# Side-chain changes in a minibinder against UPF0102 protein CO102_01270

Target, UPF0102 protein CO102_01270 from Candidatus Brennerbacteria: MKNDIGALGEGAAVQFLKRKGYTIVARNFRTKIGELDIICRKGDTIIFVEVKALQMYGADTPDNDFLPEMHFTPSKFHKMQRTALLYCKQNRINPECSMRFDLIAIDADENGNAKDIRHYENLGE

Starting minibinder, 64 residues: MSWSELVVVIIANLVREIKAETDPGRRQDLIDQLRIFHKIYREYLRENFGIDIPPSYVDWMVNN

Structure prediction before any mutation:
Amino acid sequence: MKNDIGALGEGAAVQFLKRKGYTIVARNFRTKIGELDIICRKGDTIIFVEVKALQMYGADTPDNDFLPEMHFTPSKFHKMQRTALLYCKQNRINPECSMRFDLIAIDADENGNAKDIRHYENLGE
Amino acid sequence: MSWSELVVVIIANLVREIKAETDPGRRQDLIDQLRIFHKIYREYLRENFGIDIPPSYVDWMVNN
């Protein structure tokens, strides 16, 4: 069976978040407007997490597109925000509930295992 | 930021994108999205504060 780097990366991110004390609420929420990879809570805050994972083997030069963070754009952030709002409305989240947007960037080895995990908290701040 | 604050940000961003968009199909998609989030915001204001914003304000925002 072929490995899906996106699915493996998401799984690693979930375990990483659990180890940091987050509670996973939902995964792979999708609408016509966009999608959310991981939705979690810590304390009274609901956190929407985008996961970007890249495998490190066989990469073409130049290496400047090497980092998974560089594929996270303002346009993707705006779609993430819209999709998060739809999630909150559909799930009757208190309008005053604190929200946060995070990015988890993962460097995966040639077998799809997470080699490095970087967590960027509170995007747009 | 709460989602009640975020919806205002979303609306502002959509208005800006609509005004900059030159492709008619893409522009209409953005307008459809704006109507969705504006409705959410109008309902929030009505339910929580008794404030009624006219639905037609969306048309003003995209045409001005």

The site comprised a helical stretch of the target (H78 to K89), the following loop (I93 to C97), strand residues S98, M99 and F101, and I33 from another loop. Its hydrophobic side chains lay among the charges of R82, K89 and E96. The binder met it with its N-terminus and first two helices.

All structures and outcomes were computed from predicted complexes, and none was measured. Each mutant was made from, and compared with, the best design so far, termed the incumbent.

## 1. W3H, S4V, L6S

The W3H/S4V/L6S mutant showed a large loss in predicted affinity. In the binder's first helix, W3 had rested against target L85, C88, I93, P95 and M99, S4 had hydrogen-bonded to target P95 and E96, and L6 had contacted target Q81, M99 and F101. The mutant could not be placed reliably. Loss of hydrophobic bulk was a plausible cause, although no change was isolated.

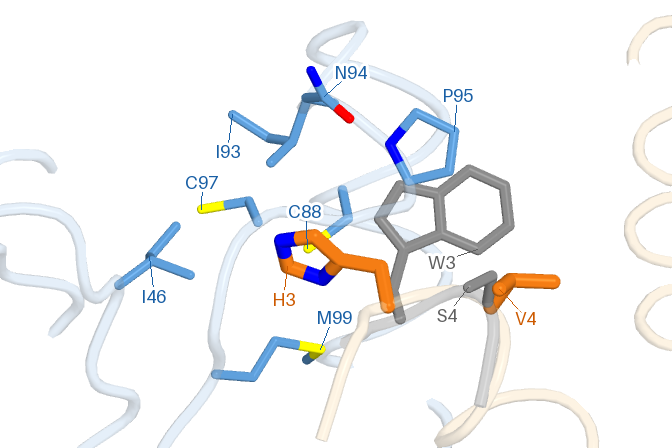
W3H and S4V laid onto the earlier pose near target C88, I93, P95 and M99, with old side chains gray, new ones orange and target residues blue. Only one of the repeated predictions is pictured each time, with dashes for its possible hydrogen bonds; the text follows the consensus of the predictions, so the two can differ.

## 2. E17D

The modeled complex suggested that E17D left binding essentially unchanged. E17, in the binder's first helix, had formed a salt bridge with target R82, whereas the shorter aspartate made no lasting contact. The bridge therefore appeared to contribute little. The starting design remained the incumbent.

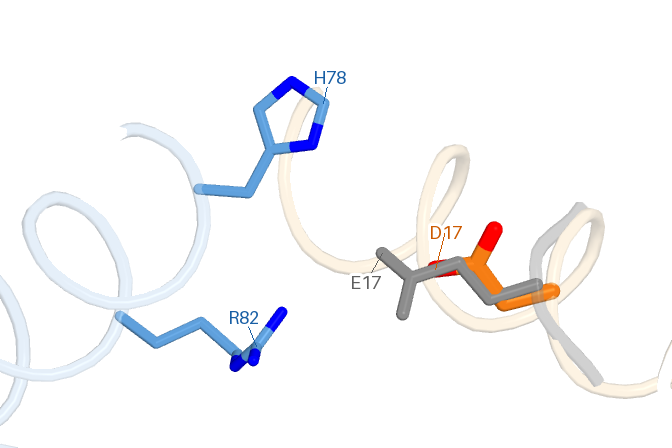
E17D with target H78 and R82.

## 3. F37Y

When F37Y was modeled, the complex was destabilized. F37, in the binder's second helix, had packed against target I33, R82, L85 and L86. Tyrosine kept these contacts and added a hydrogen bond to the R82 backbone, which may not have repaid the cost of burying a hydroxyl in largely nonpolar surroundings. F37 was retained.

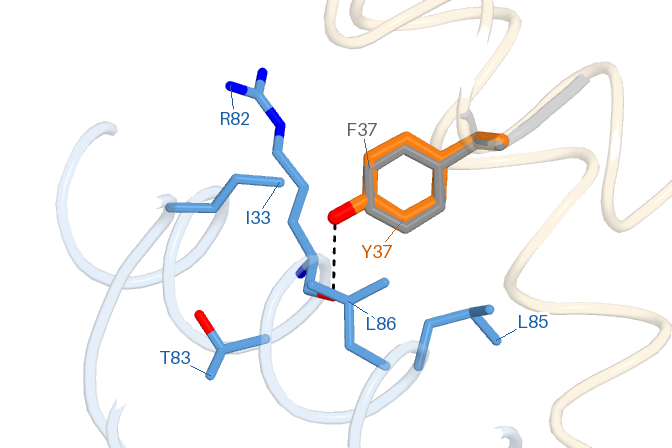
F37Y among target I33, R82, T83, L85 and L86.

## 4. S2I, L14Y, E17D

By the model's reckoning, S2I/L14Y/E17D was a far weaker binder than the incumbent. Near the binder's N-terminus, I2 touched target E96 as serine had. In the first helix, Y14 kept leucine's packing against target R82 and added a hydrogen bond, while D17 lost the salt bridge. The unchanged S4 also lost its packing and side-chain hydrogen bonds at target P95 and E96. Since E17D alone had been neutral, the other changes or the combination were probably responsible. None was kept.

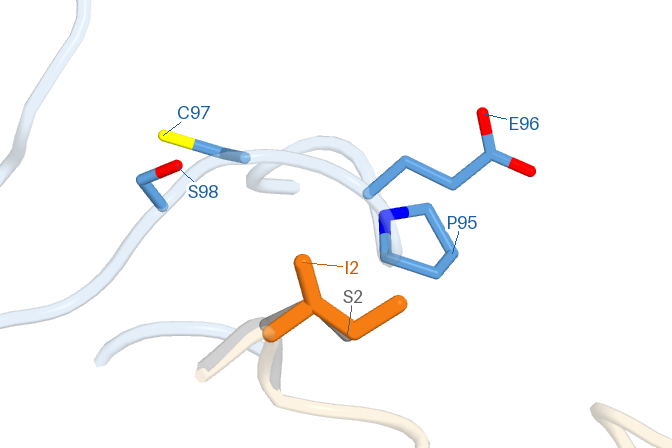
S2I beside target P95, E96, C97 and S98.

## 5. F37H

When F37H was introduced into the incumbent, predicted binding declined sharply. Phenylalanine's contacts with target I33, R82, L85 and L86 gave way to an uncertain binding mode, and the change was dropped. Histidine is aromatic, but its smaller, more polar ring probably suited this patch poorly.

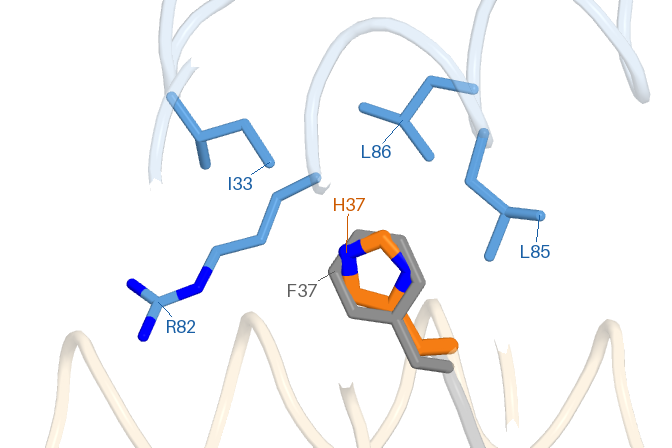
F37H with target I33, R82, L85 and L86.

## 6. M1N, S4A, L6V

Assessed against the target, M1N/S4A/L6V lost predicted affinity. Binder N1 preserved the backbone hydrogen bond with target M99 and gained a bond to target E125, and binder N13 newly touched target H78. However, A4 retained only its backbone bond to target P95, and V6 reached target M99 but no longer Q81 or F101. The losses at these shortened side chains may have outweighed the gains. The incumbent stood.

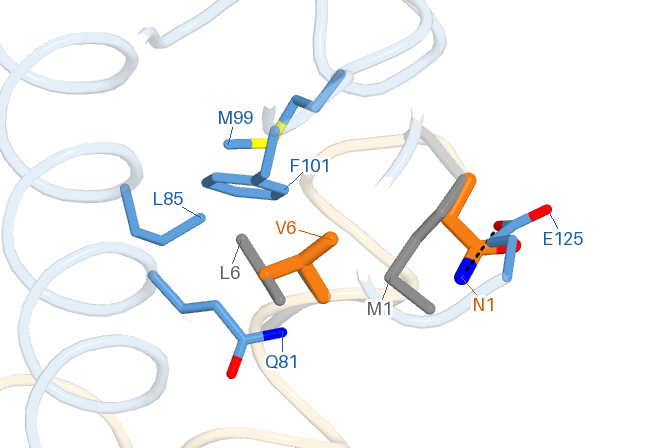
L6V and M1N with target Q81, L85, M99, F101 and E125.

## 7. S2K, E17Q, I40W

Modeling suggested that S2K/E17Q/I40W greatly loosened binding. Binder S2 had contacted target E96, E17 had paired with target R82, and I40, in the second helix, had lain against target L85 and K89. No dependable arrangement emerged for the mutant, which was discarded. Tryptophan might have crowded the target helix, but the effects could not be separated.

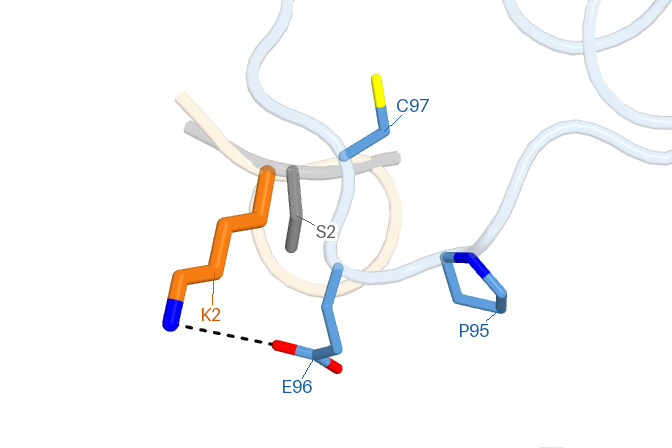
S2K near target P95, E96 and C97.

## 8. I10A, Q33E, I40T

With I10A, Q33E and I40T, the modeled complex was strongly destabilized. Binder I10 had packed against target R82 and L85, and I40 against target L85 and K89. Binder Q33, in the second helix, had touched target I33 and hydrogen-bonded to target R82. The mutant's position was unresolved, possibly because replacing both isoleucines removed nonpolar cover from L85, although Q33E could also have contributed. All three were set aside.

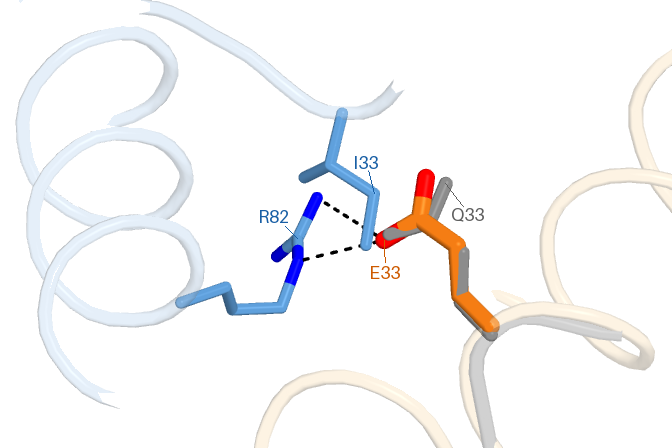
Binder Q33E with target I33 and R82.

## 9. F37E

The F37E mutant was predicted to be a much weaker binder than the incumbent. It lacked the ring that had covered target I33, R82, L85 and L86, and was not docked with confidence. Glutamate could in principle pair with R82, but a charge beside the leucines was probably too costly. F37 again stayed.

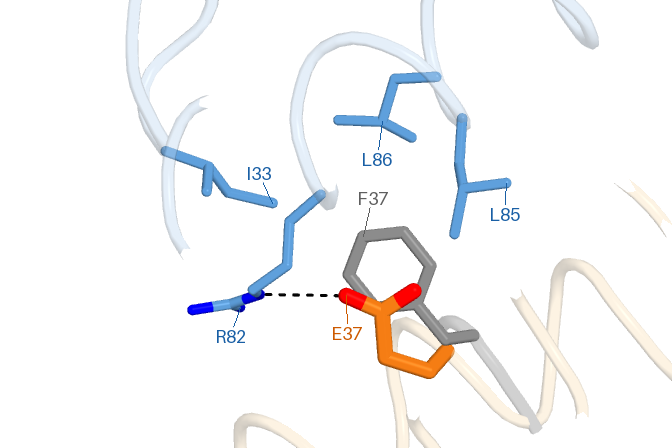
F37E facing target I33, R82, L85 and L86.

## 10. S2K

When S2K alone was introduced, predicted binding improved. Lysine maintained serine's packing against target E96 and added a salt bridge to it, suggesting that a long, positive side chain complemented this acidic loop position. The result also pointed to E17Q, I40W or the combination as the problem in mutant 7. The S2K design became the incumbent.

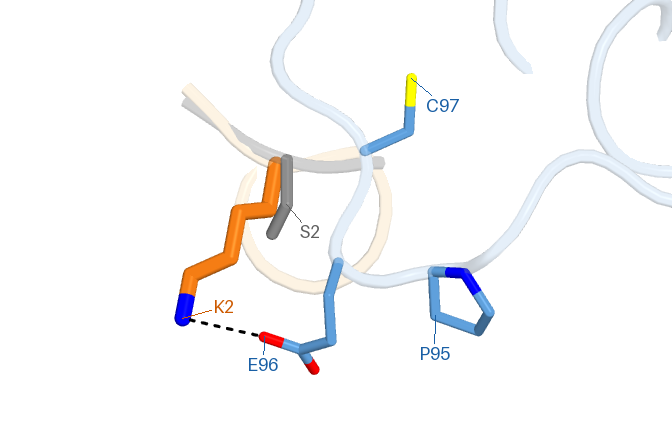
S2K beside target P95, E96 and C97.

## 11. E17Q, F37A, E43D

The E17Q/F37A/E43D mutant showed a large drop in computed affinity. Binder E17 and the second-helix E43 had formed salt bridges with target R82 and K89, respectively, and F37 had occupied the patch around target L85 and L86. No reliable complex was obtained. Removing the ring was a likely cause, given the other results at position 37, but F37A was not tested alone. The incumbent was kept.

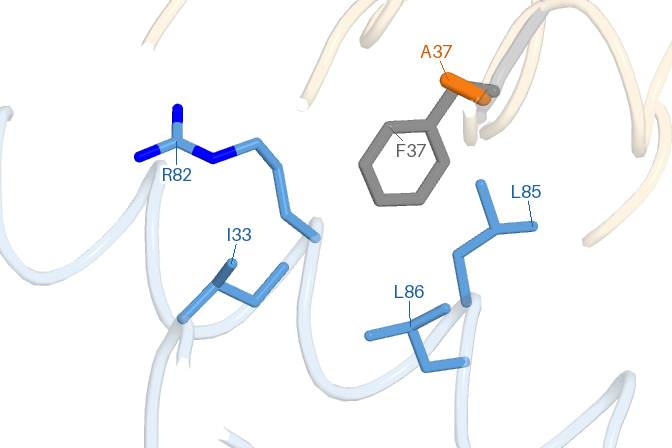
F37A with target I33, R82, L85 and L86.

## 12. S4M

The modeled complex indicated that S4M loosened binding. In the incumbent, S4 had packed against target P95, whereas methionine found no stable partner. Its neighbor W3 also lost its contacts with target I93 and its backbone bond to P95. The longer side chain may have unseated the start of the helix from the target loop, and it was not retained.

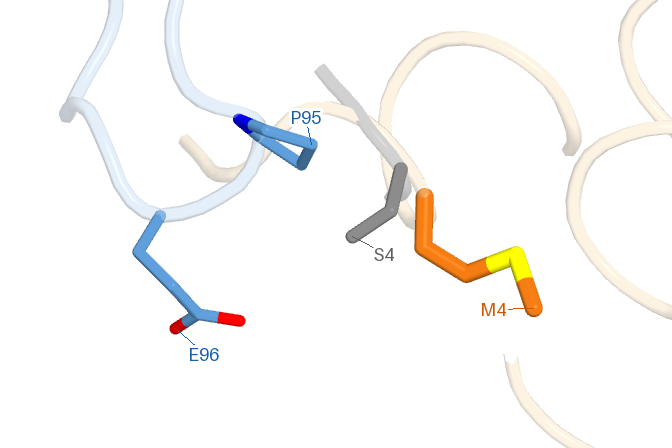
S4M near target P95 and E96.

## 13. K39Q

When K39Q was modeled, the complex was essentially unaffected. Neither residue at this position in the binder's second helix engaged the target consistently, so the charge seemed dispensable. The change was not carried forward.

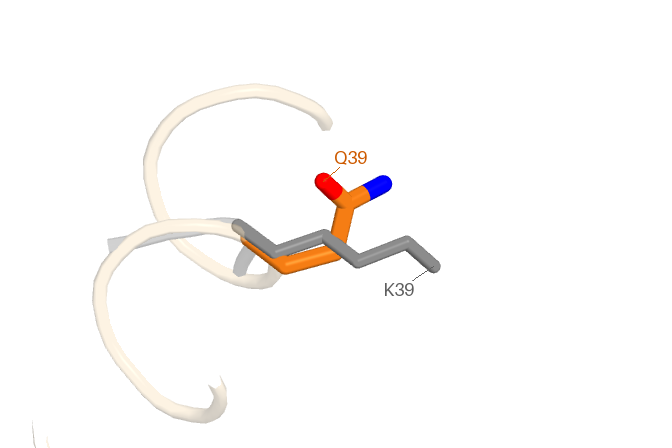
K39Q, with no target residue close enough to draw.

## 14. W60Y

By the model's estimate, W60Y bound about as well as the incumbent. Both side chains, in the binder's third helix, lacked persistent target contacts. Binder W3 lost its packing against target M99 without evident cost. W60 stayed in place.

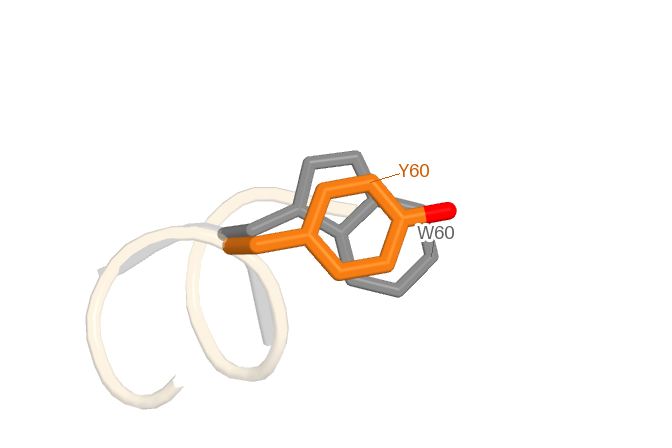
W60Y, with no target residue in drawing range.

## 15. R42K, F49K, V62I

On introducing R42K, F49K and V62I, predicted binding improved. Binder positions 42 and 49, in the second helix, and 62, in the third, made no sustained contact with the target before or after. The contacts thus did not explain the gain, and no single change could be credited. This mutant became the incumbent.

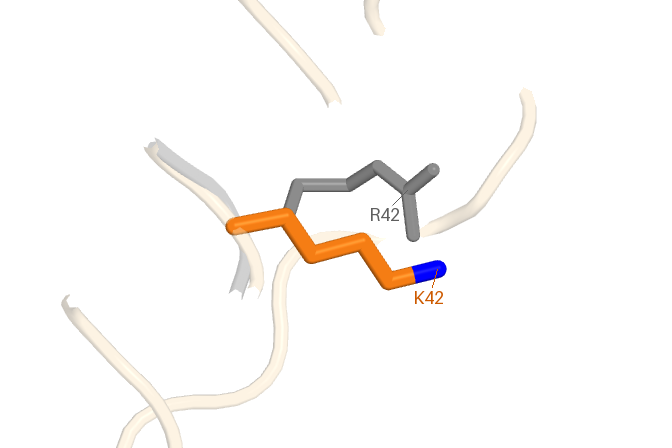
R42K, with no target residue near enough to show.

## 16. H38F

Evaluated against the target, H38F gave no appreciable change in predicted affinity. Although next to F37 in the binder's second helix, neither histidine nor phenylalanine held a target contact, which may explain why the extra hydrophobicity added nothing. The change was not adopted.

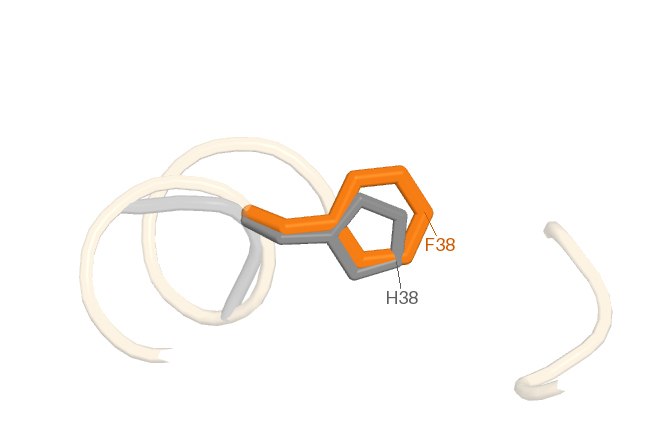
H38F, with no target residue close enough to appear.

## The final design and the target's preferences

The best design carried S2K, R42K, F49K and V62I. Its interface was modeled with confidence, and it was predicted to bind far better than the starting design.

Final sequence: MKWSELVVVIIANLVREIKAETDPGRRQDLIDQLRIFHKIYKEYLRENKGIDIPPSYVDWMINN

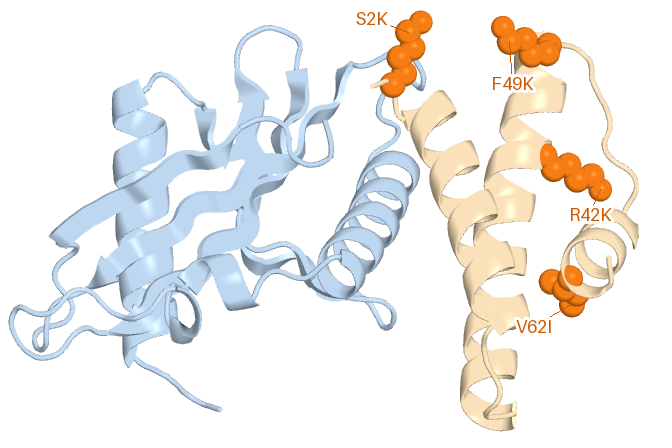
The final complex, with the target pale blue, the binder pale orange and side chains differing from the start as orange spheres.

The predictions favored a hydrophobic binder face around target L85 and M99, formed by W3, L6, V7, I10, F37 and I40. Evidence was clearest at position 37, where phenylalanine outperformed tyrosine and far outperformed histidine and glutamate. Support for a large aromatic at 3 and aliphatic residues at 6, 10 and 40 came from contacts and combined changes only.

At the target loop, the predictions favored lysine at binder position 2, opposite target E96, and a small serine at 4, against target P95. Binder Q33, E43 and Y44 supplied polar contacts to target R82, K89 and E96, respectively, whereas the E17 salt bridge appeared optional and was absent from the final model. The predictions argued against polarity at 37, bulk at 4 and shrinking several interface side chains together, and an added hydrogen bond did not by itself signal a better design.